Interviewer: How does an antibody grip a patch crowded with carboxylates, which give up water reluctantly unless they are offered a charge or hydrogen bond in return? That is the problem posed by this site on a carrier domain-containing protein from Actinomycetes.

The target sequence is: MDHDEALEKVKESILRVVPDADFTRLSPDEPLRETLDIDSMDFLGIVEVLIERTGLRIDEDDYPHLATLSSSADFLVTHGA

The starting antibody Fv is: VH: QVQLQESGPGLVKPSETLSLTCTVSGFSVTKFEWHWVRQAPGKGLEWLGVIDRDGDTYYNTPFTSRLTISVDTSKNQFSLKLSSVTAADTAVYYCARGAGSRLGHWGQGTLVTVSS VL: EIVLTQSPDFQSVTPKEKVTITCRASQSVDIRLHWYQQKPDQSPKLLIKHASNLASGIPSRFSGSGSGTDFTLTINSLEAEDAATYYCQQYSNGRLTFGQGTKLEIK

Co-folded model of the target and the binder:
């Protein structure tokens, strides 16, 4: 999976939980949760969707790697299935 | 911690302009959409309008000729002006932060009475 | 303009009862329908997002369902602190509307 494919999977997973997320004004390196107003319940839901779609193990130690669109895509590429 | 606080005169005379300011703490006013909502005593919530990140405004139809919403980035504030007020404009006025389609953060509200 | 119609306007309720409030949209809003709780003398608080997703800090006795035009808010074992007015809300094309509200009071 290349970085562009990973980025699209991240966006699709966010949209499953936050259907009104607007990525047109979000820089890939901006903090996701603050910029999209994602609360802790949303974030946990997004992690669950990522696990479901990728088969990866994602635990609390991995959450700092999911802070931005770019870092989330990098995480998927590095750990990809 | 995000906080919104409305301020302005609690009493406005008929035919004059109602003017309110919302002071935003904990994040930049430039990153979100900013709404005004009011509630007449004993009545439901009525959306007035929004100013988006680009400075574009969208007003509820009955208010398009009387309402102005603006942002002051230097003070981290946004404002409401409602001209030619009548007693029907007596309400609690709320400012709120919009994200996508929802209003997650609200001010405490301020009562504005329109009376002679 | 999209009109949101809530039912009932008012309901007197007993603690531990199941309470159901409905919201009907005049045209489809998909799942972009949100619920707010407003207690007396307080600001509205976001309760449920996108028809069914609880906001952080909201007790699990609250749930939401629906899509398109017909939406339901359920309180599965009412507590006295749930006495409030509930509003549904939609937002499309830069324009936001609220339902007229449903007031719940304790018997």

Designer: Nothing here has been assayed, so all structures and effects on binding are a model's predictions. Numbering is sequential along each chain, with no antibody scheme. I call binder residues heavy or light; the rest are the target's.

At the start, heavy Arg97 and Arg102 in CDR-H3 form salt bridges with target Asp37 and Asp20, respectively. Heavy Lys31 pairs with target Glu30, heavy Asp54 with target Arg25, and light Lys49 with target Asp39 and Asp42. Each design is compared with the best so far, the reference.

Interviewer: What does heavy Gly100→Ser do in CDR-H3?

Designer: It gives a predicted loss. The glycine only grazes target Asp20, and the serine design has no reliably modelled pose. The loop may need glycine's backbone freedom, but that is an inference.

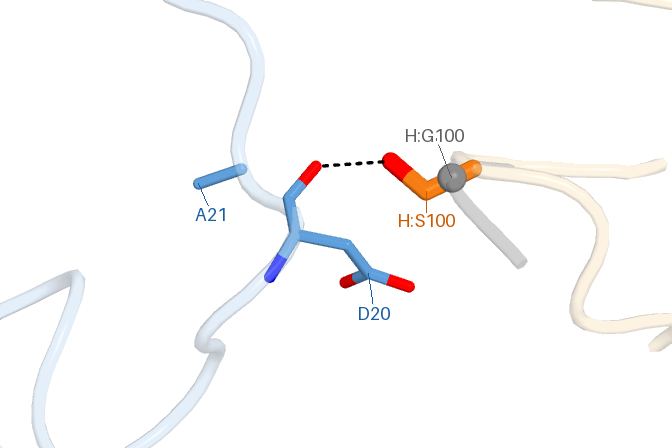
Heavy Gly100→Ser beside target Asp20 and Ala21, with the old side chain gray, the new one orange and target residues blue. Each close-up shows one of several predicted models, with close polar atoms joined by dashes; the text counts only contacts that most of the models share.

Interviewer: And heavy Gly104→Arg, in the same loop?

Designer: That design is predicted to bind more tightly and becomes the reference. Glycine makes no consistent target contact, whereas arginine lies against Asp37 and forms a salt bridge with it. Heavy Arg102 also gains a bridge to Asp37, so better pairing of that carboxylate plausibly explains the gain.

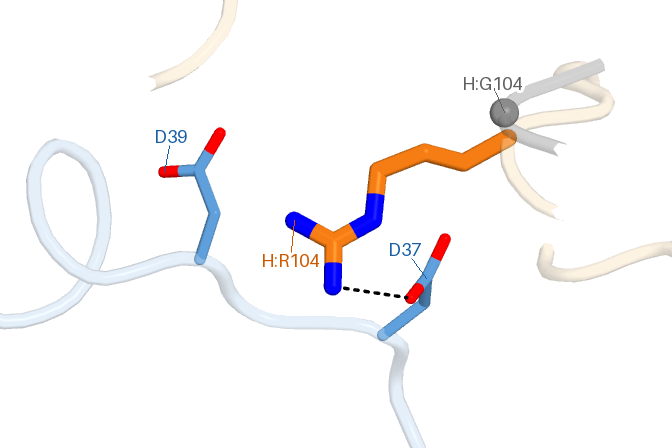
Heavy Gly104→Arg with target Asp37 and Asp39.

Interviewer: What about heavy Ala99→Arg, also in CDR-H3?

Designer: It brings a large predicted loss. Alanine rests against target Asp37, but the arginine design cannot be placed with confidence, so contacts offer no explanation. A nearby acid is evidently no guarantee that a positive charge helps.

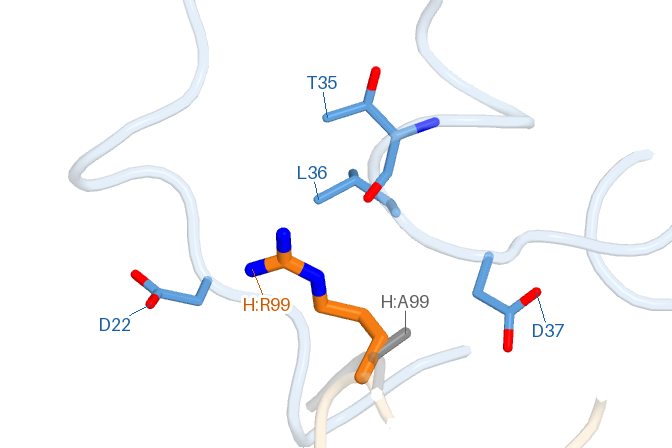
Heavy Ala99→Arg with target Asp22, Thr35, Leu36 and Asp37.

Interviewer: How does heavy Arg104→His fare?

Designer: It underperforms in silico. Histidine still touches target Asp37, but a hydrogen bond replaces the salt bridge. Being shorter and mostly neutral, it is probably a poorer partner for the carboxylate.

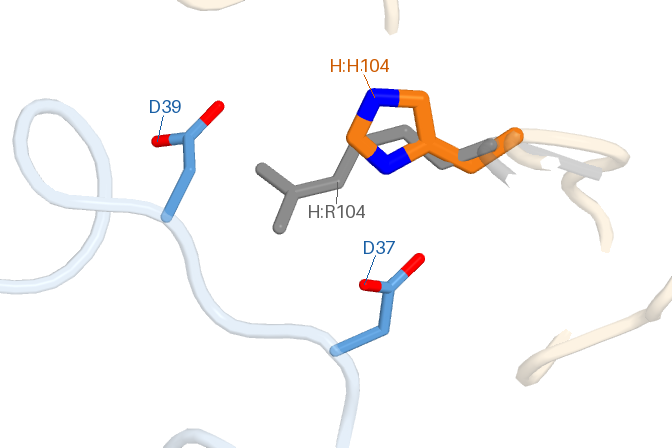
Heavy Arg104→His with target Asp37 and Asp39.

Interviewer: What happens with light Asn53→Leu, in CDR-L2?

Designer: The design is predicted to bind more weakly. Both residues only brush target Val17 in this comparison, which explains little. In the starting model the asparagine hydrogen-bonds to the Val17 backbone, something a leucine side chain cannot do.

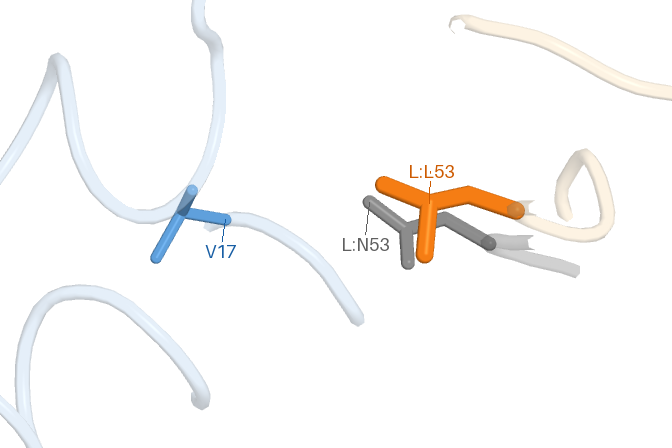
Light Asn53→Leu beside target Val17.

Interviewer: And heavy Ser101→Lys, in CDR-H3?

Designer: That is a predicted loss. Serine hydrogen-bonds to target Asp20 through both backbone and side chain, while lysine hardly meets it. The bridge from heavy Arg97 to target Asp37 goes too. A short hydroxyl seems to fit here better than a long, charged chain.

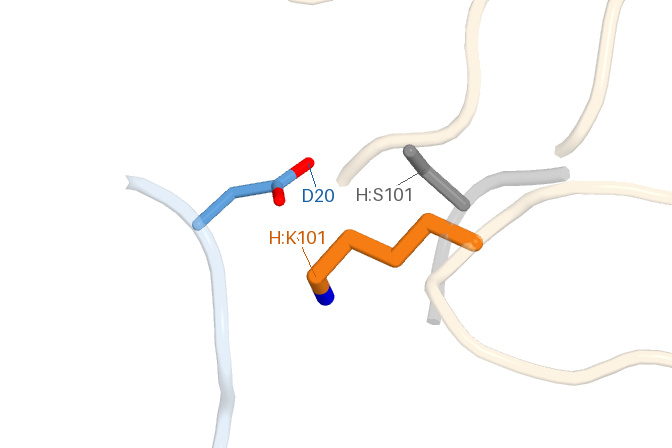
Heavy Ser101→Lys near target Asp20, with the old binder laid onto the new pose.

Interviewer: What comes of light Ala55→Ser, in CDR-L2?

Designer: It outperforms the reference in silico and is carried forward. Alanine skims target Asp39, and serine skims both Asp39 and Met41. A hydroxyl may suit these polar surroundings, but such faint contacts do not establish the cause.

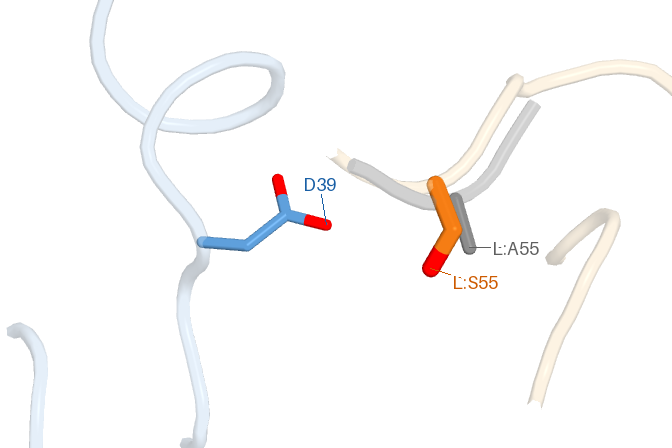
Light Ala55→Ser beside target Asp39.

Interviewer: How about heavy Gly100→Gln?

Designer: It is predicted to bind more weakly. Where glycine only grazes target Asp20, glutamine hydrogen-bonds to the Asp22 backbone and lies against Asp22, Leu36 and Asp37. However, heavy Phe32 leaves target Thr35, heavy Ser101 loses its backbone bond to Asp20, and heavy His105 loses its hydrogen bond to Asp37. As with serine, a side chain here may distort the loop.

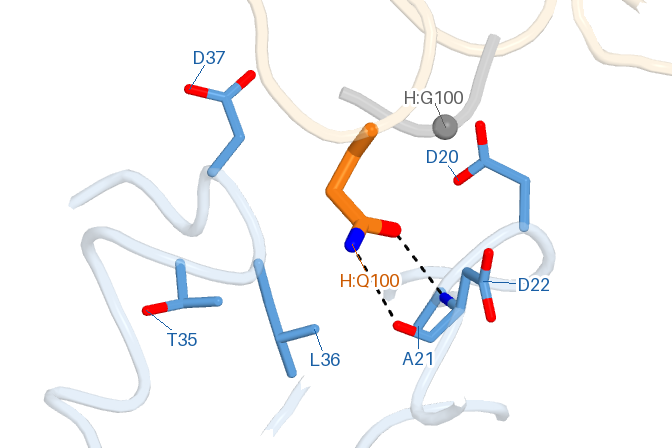
Heavy Gly100→Gln with target Asp20, Asp22, Leu36 and Asp37.

Interviewer: What does light Arg32→Leu do in CDR-L1?

Designer: It yields a predicted gain and sets the new reference. Arginine hydrogen-bonds to the backbone of target Pro19 and rests on Asp20; leucine keeps only the Asp20 contact. Heavy Arg102 also loses its bridge to Asp37, and light His50 its packing against Asp20. The contacts do not account for this gain.

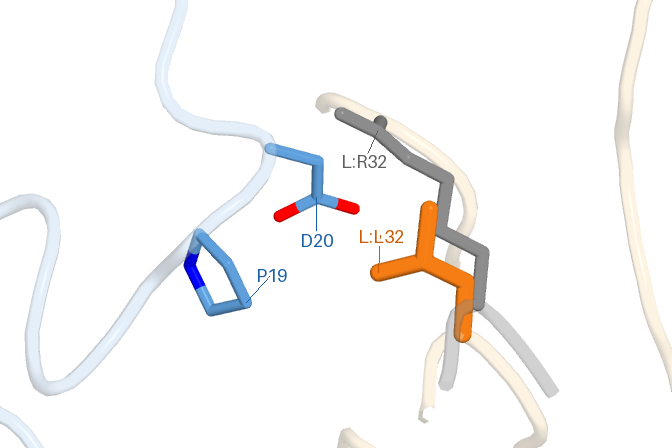
Light Arg32→Leu with target Pro19 and Asp20.

Interviewer: And heavy Ser101→Thr?

Designer: This design underperforms in silico. Threonine keeps both of serine's hydrogen bonds to target Asp20 and adds packing. Among other shifts, heavy Arg102 regains its Asp37 bridge but loses its bonds to the backbone of Leu36 and Asp37, and heavy Arg104 comes off Asp39. The extra methyl may push the loop out of position.

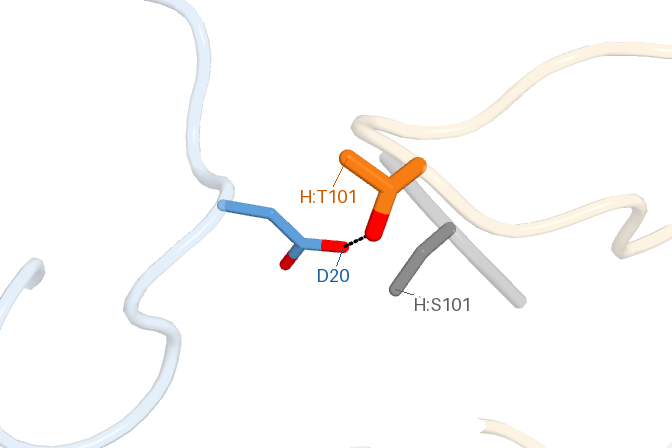
Heavy Ser101→Thr beside target Asp20.

Interviewer: Where does heavy Arg104→Lys land?

Designer: It is predicted to bind far more weakly. Lysine still touches target Asp37 but lacks arginine's salt bridge and Asp39 contact. Heavy Arg102 trades its bonds to the target backbone for an Asp37 bridge, and heavy His105 loses its bond to Asp37. Charge alone seems insufficient; arginine's reach and flat, multi-donor guanidinium probably matter.

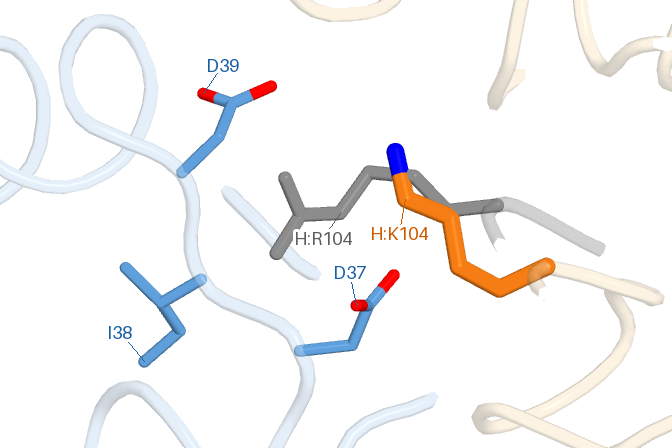
Heavy Arg104→Lys with target Asp37, Ile38 and Asp39.

Interviewer: And heavy Arg104→Thr?

Designer: The predicted loss is large. Threonine touches target Asp37 with no salt bridge and no Asp39 contact. Hydrogen bonds from heavy Arg102, heavy His105 and light Asn53 also disappear, suggesting that the arginine helps seat the wider interface.

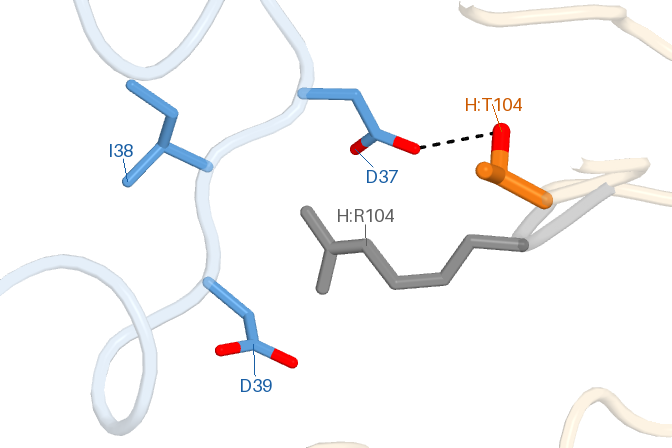
Heavy Arg104→Thr with target Asp37, Ile38 and Asp39.

Interviewer: What about light Ser56→Tyr, in CDR-L2?

Designer: It underperforms in silico. Its backbone bond to target Asp39 survives, as does the packing there, but serine's hydrogen bond to target Ser40 becomes simple contact. Although light His50 regains packing against Asp20, the ring apparently cannot replace a small, well-placed hydroxyl.

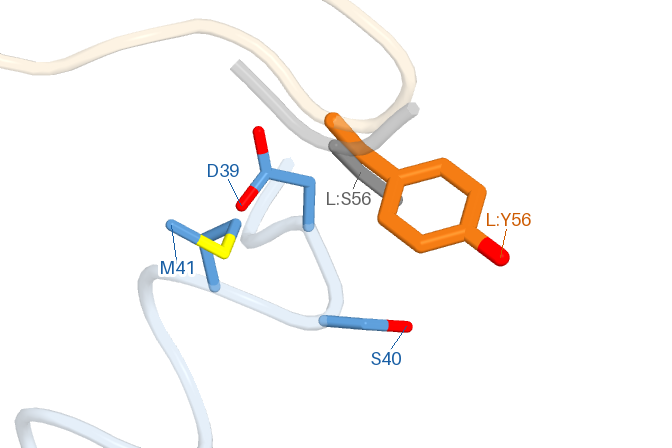
Light Ser56→Tyr with target Asp39, Ser40 and Met41.

Interviewer: How does light Leu32→Ile compare?

Designer: Weaker binding is predicted, so leucine stays. Both isomers rest against target Asp20, and the contacts do not distinguish them. Branching closer to the backbone may fit less comfortably.

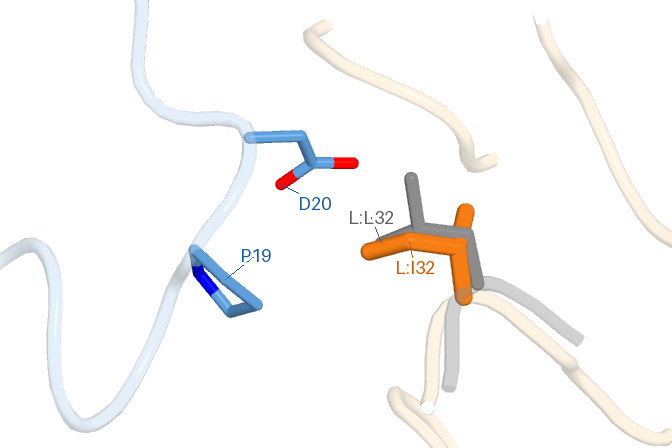
Light Leu32→Ile with target Pro19 and Asp20.

Interviewer: What happens with heavy Ala99→Tyr?

Designer: It is predicted to bind more tightly and becomes the reference. Alanine meets only target Asp37, while tyrosine spreads across Ala21, Leu36 and Asp37 and hydrogen-bonds to the Asp22 backbone. Heavy Arg102 also recovers its Asp37 bridge. Since arginine fares badly here, the benefit probably comes from a rigid ring with a polar tip rather than from size alone.

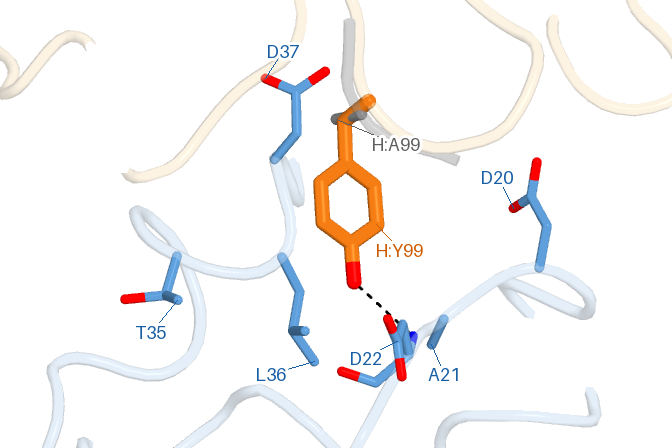
Heavy Ala99→Tyr with target Ala21, Asp22, Leu36 and Asp37.

Interviewer: And heavy Gly100→Leu?

Designer: It underperforms by a wide margin in silico. Leucine presses against target Asp20, which glycine only grazes, and against Ala21. Meanwhile heavy Tyr99 loses Ala21, heavy Ser101 its backbone bond to Asp20, and heavy Arg102 its bond to the Leu36 backbone. Serine, glutamine and leucine all lose here, suggesting that glycine lets its neighbours sit well.

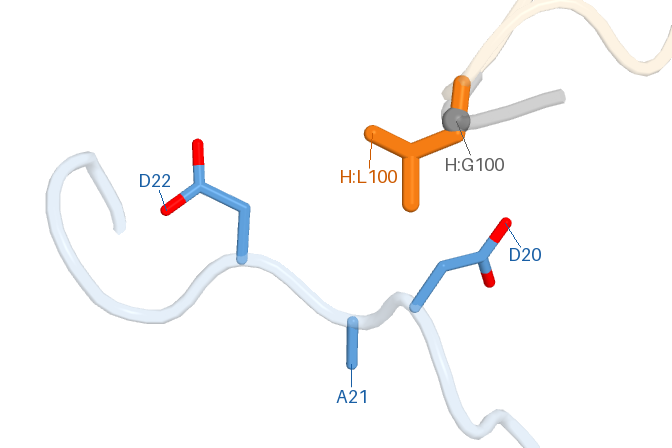
Heavy Gly100→Leu with target Asp20, Ala21 and Asp22.

Interviewer: What does heavy Arg53→Glu do in CDR-H2?

Designer: Predicted binding is about unchanged, and the reference stands. Arginine bridges to target Asp22 but lies against the like-charged Arg25. Glutamate bridges to Arg25 instead, while heavy Arg102 loses its Asp37 bridge. With both charges on offer from the target, the exchange may roughly cancel.

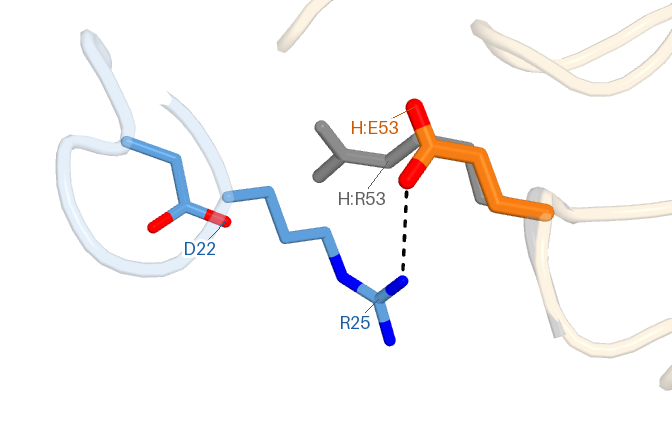
Heavy Arg53→Glu with target Asp22 and Arg25.

Interviewer: And heavy Phe27→Tyr, in CDR-H1?

Designer: It comes out about level in silico, so phenylalanine stays. Either ring lies against target Glu34, and the added hydroxyl finds no new target partner.

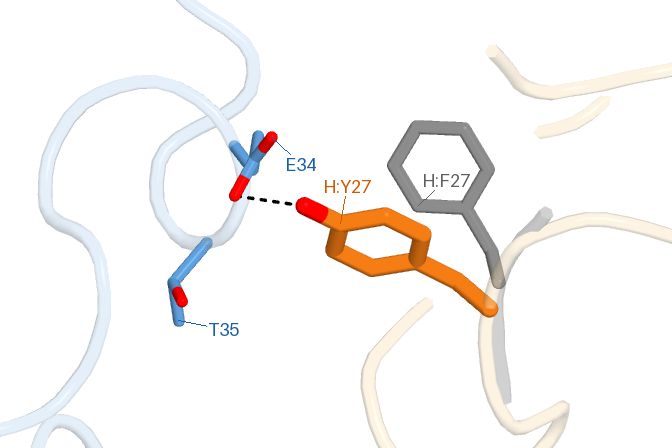
Heavy Phe27→Tyr with target Glu34 and Thr35.

Interviewer: Which design is best overall?

Designer: The one carrying heavy Ala99→Tyr + heavy Gly104→Arg + light Arg32→Leu + light Ala55→Ser. It shows a large predicted gain over the start, with a confidently modelled interface.

Its sequence is: VH: QVQLQESGPGLVKPSETLSLTCTVSGFSVTKFEWHWVRQAPGKGLEWLGVIDRDGDTYYNTPFTSRLTISVDTSKNQFSLKLSSVTAADTAVYYCARGYGSRLRHWGQGTLVTVSS VL: EIVLTQSPDFQSVTPKEKVTITCRASQSVDILLHWYQQKPDQSPKLLIKHASNLSSGIPSRFSGSGSGTDFTLTINSLEAEDAATYYCQQYSNGRLTFGQGTKLEIK

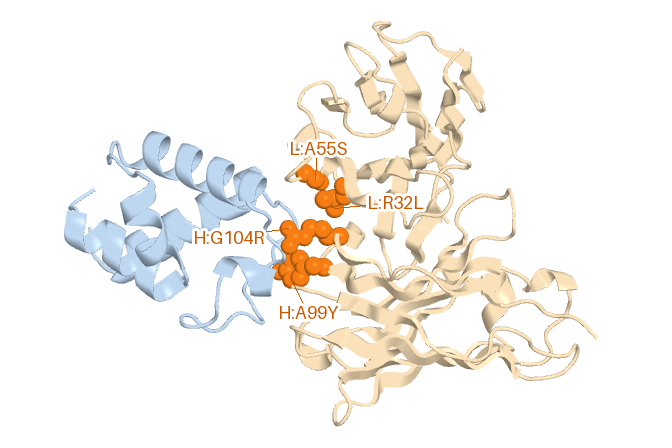
The whole final complex, with the target pale blue, the binder pale orange and side chains that differ from the start as orange spheres.

Interviewer: So what does this target want from a binder?

Designer: The predictions favor a CDR-H3 fitted around target Asp20 and Asp37. That means arginines at heavy 97, 102 and 104 for the carboxylates, serine at heavy 101 for close hydrogen bonds, glycine at heavy 100, and tyrosine at heavy 99 to cover target Ala21 and Leu36. On the light chain they favor leucine at 32, asparagine at 53 and serines at 55 and 56, with light Lys49 pairing with target Asp39 and Asp42. Heavy 27 accepts either ring tried, and heavy 53 either charge.

They disfavor side chains at heavy 100, extra bulk at heavy 101 or light 56, and substitutes for heavy Arg104, even lysine. They also argue against adding positive charge just because the site is acidic: arginine at heavy 99 and lysine at heavy 101 both bring predicted losses. Charge seems to pay where it can meet a carboxylate without disturbing the bonds around it.